Interviewer: The target is a DUF1152 domain-containing protein from Methylosinus.

Target sequence: MQIPFFRALEDSQRILIAGCGGGFDIVSGLPLHVFLRNAGKNVFLANLSFARVDLASRKKIGPAGRLVDLDSHMQGYFPERHLVDWLAARGCEPKVFAFEKTGVRPLRQSYEALVTLLKVDTIILVDGGTDSLMKGDEAALGTIEEDALSIAAVHQLEGVRKFLVCLGFGVDHYHGVCHHSFLENTAELIRSGGFLGCVSVSPGTPEGDALLDAVDYLNERQPNSKSIVANSITSAIRGGFGNRHDTERTRGTELFINALMALYWCYDLAAVVRGMGFYEAIAGSEKFHEVENAIRIHHAYAEKRDWKNLPL

Starting minibinder: SLEELASRLPQEFEAREFIRLVDRIERKLGRALTDDELYFIFVDFRRYWDDDVDEDDIVDVIIYYLE

Folding the sequences together gives this model.
């Protein structure tokens, strides 16, 4: 049974997979990278970066973007650069496009430059986590600011198909993403035609094994900067279960490893943006702090939904 | 305020690390941070916390974006 997301991609030929909230988000897109390349598509990788990409690369793409490749200088925290090495070892093109955290306008311009350069016809934003689906009236928004930046910038692009994919249901609960609100927002998207289905990332598949291998690789290369989200997702894919998160950083919070964390949740990006209560307030921003402030103000004055537990 | 933002963090040692990060940035800049700059750092700190990013790298990136 083919989900609507893959049906929508049948005519796509030149696909950009981009990390939505930055950091390890592009790593959560690797199952799709493997799948779509094996289907004969041209697939490119980008990410919102938390590294000093200005120090790593002189190869600019618009006002806020740079190409990270084998020539790029390594840093202490630089998932994109390690991913370049991992791609090379797999015989894939060793390139990741990295964006600085700016406002929506410079980021859109950088995406436009990249779309033009690569002749991209489709963009898939990938969130390792679920806070990208928050609308602005939830009890808490997780770490939505970077996700909202990428969503708004990509939404403004013309002539490309646009999708949002979340991996890791429940993984960001410890940061204030309510399970009930995520499912409620997904139900609204089902009613509006914006939900494009779910698919599991399974061990023993080329797609699933690539993600497991990449996260293991990054854990070895950045042993002092391991992603809570990525490691929770791979634990779930391997059949991990329970409140077994062993890092000091999640002590005193709930991080319940379960099979739902291994699901991709796929959405039409325009439908997500139509529900985003703060979109207009961030749409013209020049700097990231304007995005942060607009979302903070919106949330402060919103009539908020209650935090609710699932009845399960 | 710094105290208000720190109180939003779920764990005491996390709050201490945030306060230390702010102090380090203020010393490096040679000035007090505005309320908007404190909120910027708070958002970044929460995001970097997920990846256990080394404080030296966090400081370098934040200084870059503030100046």

Designer: The structures and the direction of every binding change are computed, with no measurement to confirm them.

Interviewer: What do V61→M and Y64→H do in the binder's fourth helix?

Designer: Both original residues touch the target's R52, and Y64 also meets its D54 and hydrogen-bonds to its E100. Predicted binding is greatly improved, making this the working design. M61 reaches the target's F50 and A51 as well as R52, while H64 keeps only R52. The longer methionine may fill the surface better, though neither replacement is tested alone.

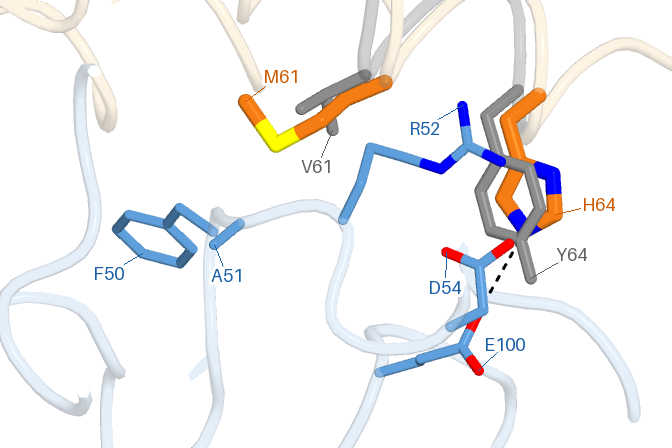
V61→M and Y64→H near the target's F50, A51, R52, D54 and E100, with old side chains gray, new ones orange and target residues blue. Here and below, any dashes link polar atoms that lie close in one sampled model; the discussion ignores those that don't recur across predictions.

Interviewer: How about D51→A with Y65→F?

Designer: D51, in the third helix, lies against the target's F24 and Y77 and hydrogen-bonds to Y77 and S227. Y65 currently has no stable partner. This variant is predicted to bind far worse and has no reliable placement on the target. Losing the aspartate's hydrogen bonds is a plausible cause, but Y65→F may contribute.

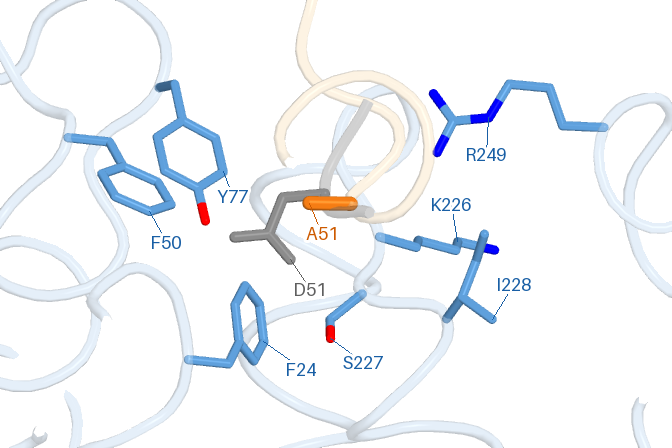
D51→A beside the target's F24, Y77 and S227.

Interviewer: And Y48→V by itself?

Designer: Y48, also in the third helix, rests against the target's F50 and hydrogen-bonds to its K101. Computed binding goes down sharply, and the binder's position becomes uncertain. Valine is probably too short for either role, and its branched shape is less suited to a helix.

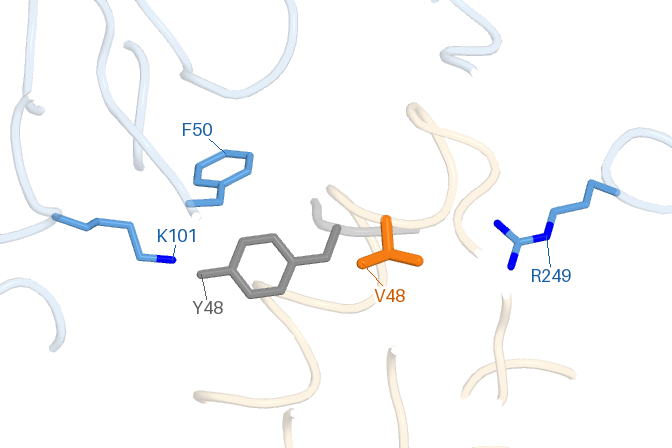
Y48→V with the target's F50 and K101.

Interviewer: What happens with D44→T and W49→E?

Designer: D44 forms a salt bridge with the target's K101, although it lies near the acidic E146 and E292. W49 leans on the target's R249 and bonds to it through the backbone. Predicted affinity falls. E49 gains a salt bridge to R249, but T44 only grazes K101, and the binder's Y48 loses its bond to that lysine. The new charge pair apparently cannot offset the losses.

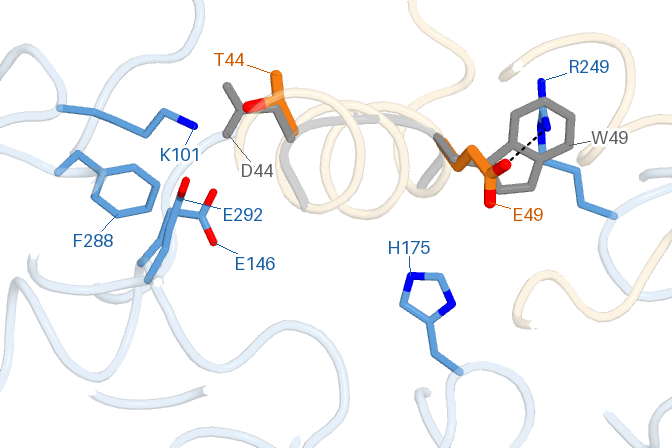
D44→T and W49→E among the target's K101, E146, R249 and E292.

Interviewer: Suppose we combine Y39→F and Y65→I?

Designer: Y39, in the third helix, lies against the target's R296, while Y65 still lacks a steady contact. The variant ranks far lower, with no dependable bound arrangement. Both positions lose a hydroxyl and become more hydrophobic, but the earlier contacts don't explain so large a drop.

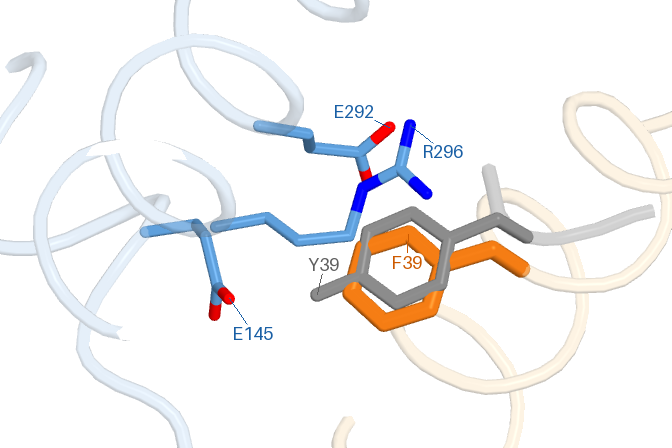
Y39→F near the target's E145, E292 and R296.

Interviewer: What about H64→K?

Designer: H64 touches only the target's R52. With lysine, predicted affinity rises, and the replacement joins the working design. K64 stays against R52 and forms salt bridges with the target's D54 and E100. Reaching those carboxylates with a long, positive side chain likely outweighs repulsion from the arginine.

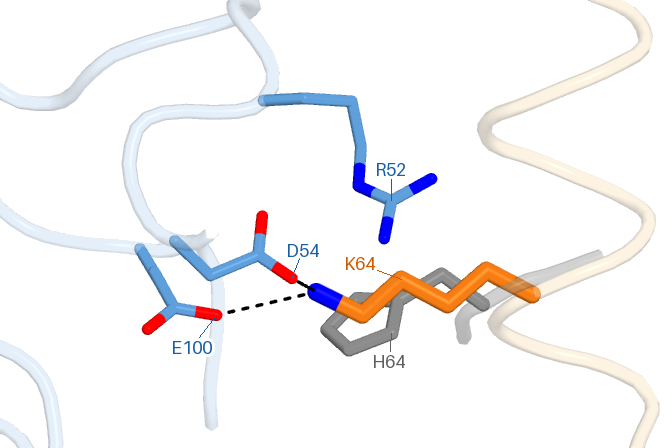
H64→K with the target's R52, D54 and E100.

Interviewer: How do F40→L and R47→S fare together?

Designer: Both are in the third helix. F40 contacts the target's H289, E292 and N293. R47 hydrogen-bonds to the target backbone at G21 and G22 and lies along F50 and E146. Predicted binding is greatly reduced. L40 shifts to the target's F288 and H289, and S47 keeps F50 and bonds to E146 but misses the glycines. The binder's D36 also loses its salt bridge to the target's R296. This pair alone cannot show which replacement is responsible.

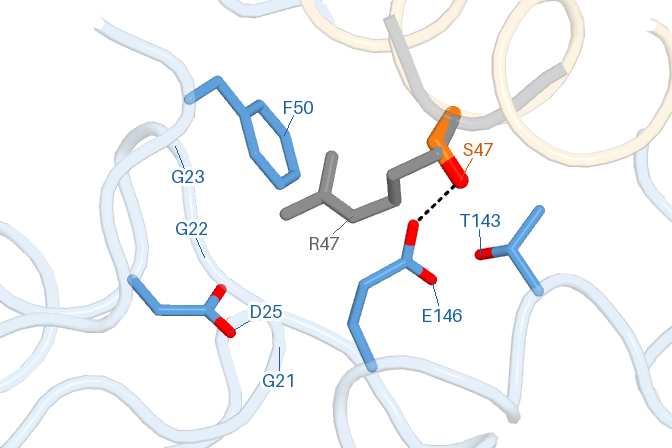
R47→S near the target's G21, G22, F50 and E146.

Interviewer: Then what does R47→S do alone?

Designer: It removes the same arginine from the target's G21 and G22, with the binder's F40 intact. Computed binding again goes far down, so this replacement is enough for a large loss. Serine still meets the target's F50 and E146, which suggests that the arginine's reach to the glycine loop is what matters.

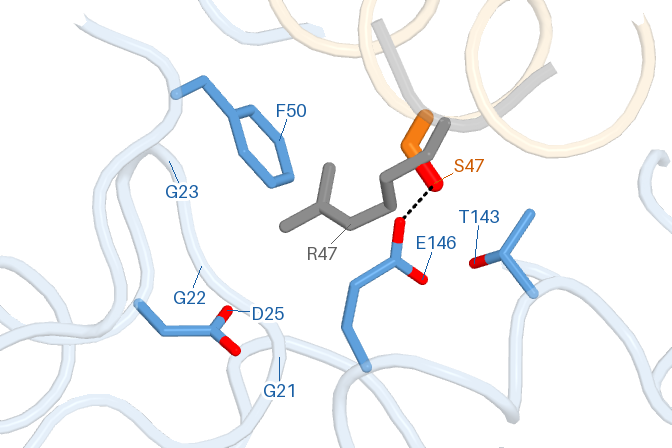
R47→S alone, with the target's G21, G22, F50 and E146.

Interviewer: Where do Y48→F and D52→Q lead?

Designer: Y48 has its contacts with the target's F50 and K101. D52, in the loop after the third helix, makes a backbone bond to the target's S225 and a salt bridge to R249. The pair ranks lower. F48 keeps F50 but has no hydroxyl for K101. Q52 gives up the salt bridge while adding hydrogen bonds to the target's T247 and the K226 backbone. Either loss could matter, and extra contacts evidently don't guarantee a better prediction.

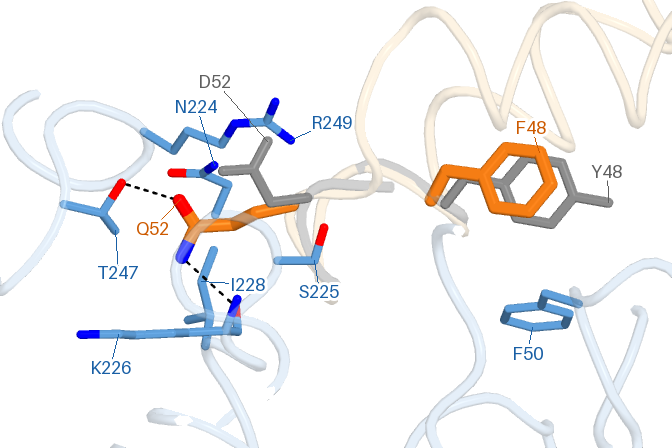
Y48→F and D52→Q with the target's F50, S225, K226, T247 and R249.

Interviewer: And Y39→V with V53→A?

Designer: Y39 sits against the target's R296, and V53, a loop residue, against its Y77. Predicted affinity falls steeply, and no convincing complex emerges. Shrinking both side chains may remove support at separate parts of the interface, though their effects can't be separated.

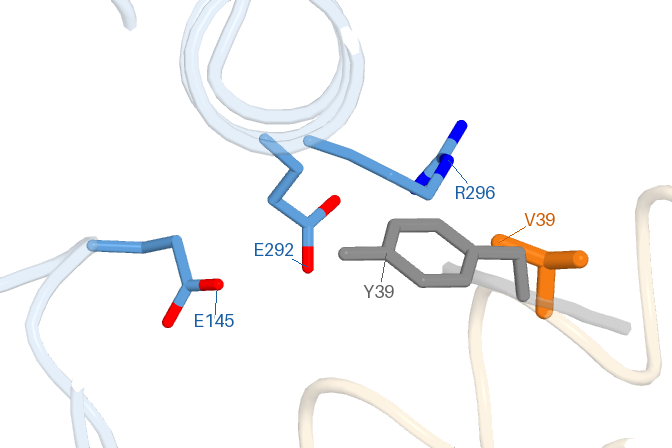
Y39→V beside the target's E145, E292 and R296.

Interviewer: What does D50→I do?

Designer: D50, late in the third helix, hydrogen-bonds to the target's Y174 and H175, and its backbone bonds to that of I228. The variant is predicted to bind much worse. Isoleucine keeps the backbone bond and touches H175, but its side chain cannot accept hydrogen bonds. This site seems to need a polar partner, and new contacts from the binder's R47 don't compensate.

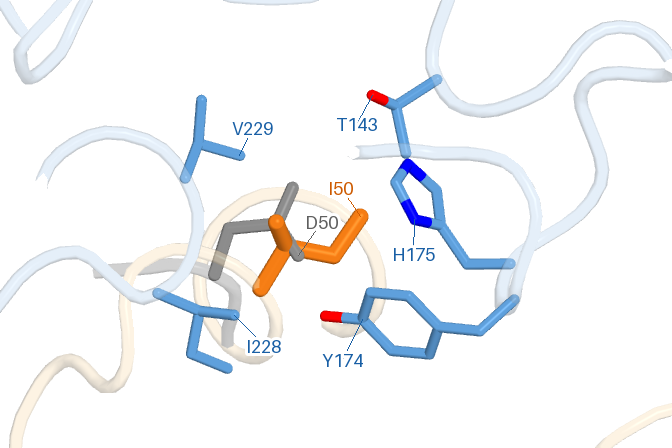
D50→I with the target's Y174, H175 and I228.

Interviewer: What if R46→W accompanies D50→Y?

Designer: R46, a helical turn earlier, hydrogen-bonds to the target backbone at G142 and H175 and touches T143. D50 holds the target's Y174 and H175. Predicted binding is severely reduced, and the binder cannot be placed with confidence. Bulky rings probably crowd this polar site and disrupt its hydrogen bonds, though either replacement might suffice.

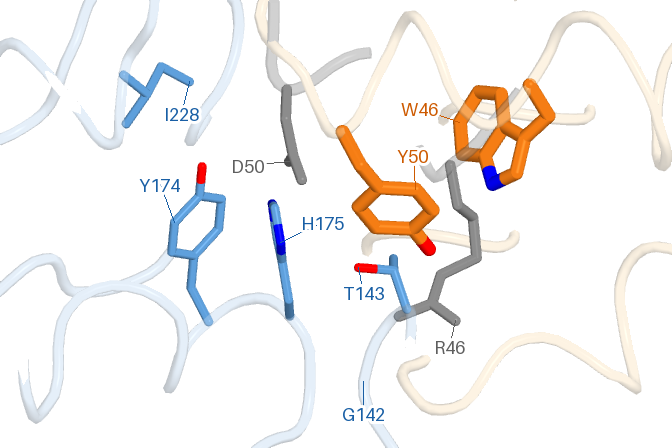
R46→W and D50→Y near the target's G142, T143, Y174 and H175.

Interviewer: How about Y39→H and D52→G?

Designer: Y39 contacts the target's R296, and D52 has its backbone bond to S225 and salt bridge to R249. Computed binding goes up, so both enter the working design. H39 stays against R296, and G52 keeps only the S225 bond. Elsewhere, the binder's R47 gains a salt bridge to the target's D25, its D50 backbone bonds to R249, and its V43 reaches F288. Glycine may let the loop settle more comfortably, but histidine could share the credit. The salt bridge from position 52 is dispensable here.

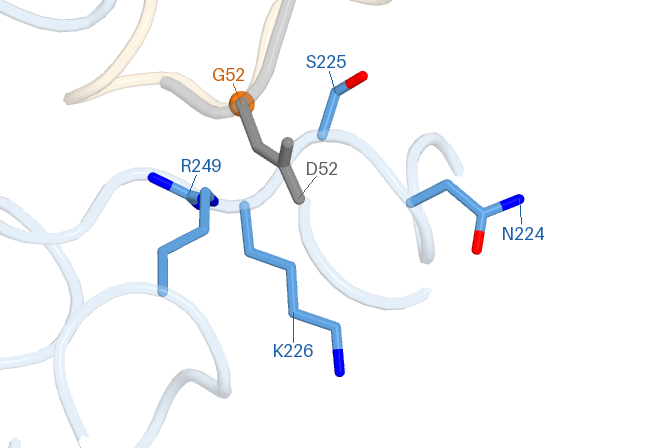
D52→G with the target's N224, S225, K226 and R249.

Interviewer: What comes of F40→L with D51→N?

Designer: F40 touches the target's H289 and E292. D51 lies against the target's F24 and Y77, hydrogen-bonding to Y77 and the F24 backbone. Predicted binding is reduced. L40 keeps its neighbours and adds F288. N51 keeps the F24 bond but leaves Y77 for the target's F50, and the binder's R47 loses its links to G22 and D25. The neutral amide may hold this polar network less well, although leucine's share is unknown.

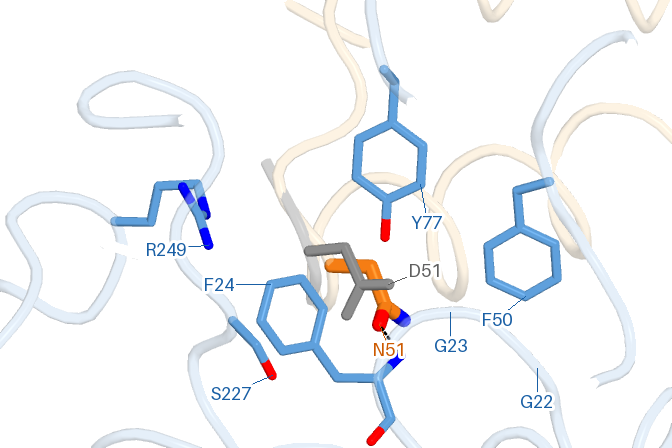
D51→N among the target's G22, F24, F50 and Y77.

Interviewer: And D51→N with K64→H?

Designer: D51 has those same bonds to the target's F24 and Y77, and K64 pairs with its D54 and E100. The variant ranks much lower. N51 again leaves Y77, while H64 hydrogen-bonds to the target's R52 but forms neither salt bridge. That fits the earlier advantage of lysine over histidine, probably compounded by the change at 51.

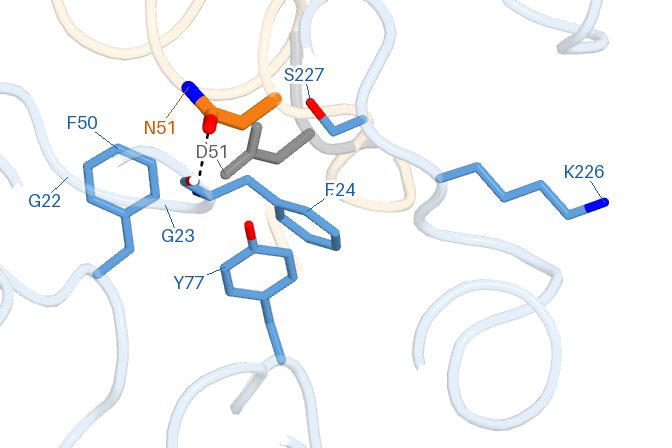
D51→N near the target's F24, F50, Y77 and S227.

Interviewer: Which design is best overall?

Designer: The one carrying Y39→H, D52→G, V61→M and Y64→K. It is predicted to bind far better than the starting design, with a confidently modelled interface.

Final sequence: SLEELASRLPQEFEAREFIRLVDRIERKLGRALTDDELHFIFVDFRRYWDDGVDEDDIVDMIIKYLE

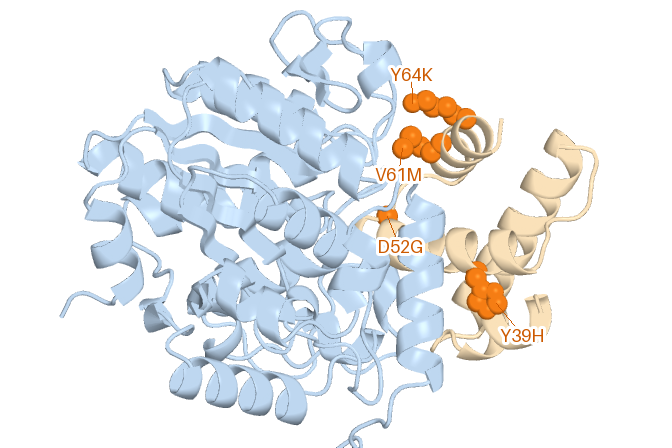
The whole final complex, with the target pale blue, the binder pale orange and side chains that differ from the start as orange spheres.

Interviewer: So what does this target want from a binder?

Designer: The predictions favor a third helix rich in precisely placed hydrogen bonds. Single replacements give the clearest support to arginine at 47 for the target's glycine loop, tyrosine at 48 for its F50 and K101, and aspartate at 50 for its Y174 and H175. In the fourth helix, they favor lysine at 64 for the target's D54 and E100.

Paired replacements suggest keeping the binder's D44 for the target's K101, R46 for the backbone at G142 and H175, and D51 for F24 and Y77. With the same caution, the predictions favor methionine at 61 against the target's F50, histidine at 39 against its R296, and glycine in the loop at 52. They argue against shortening the side chains at 47 and 48, putting hydrophobic bulk at 50, or removing the charge at 51 or 64.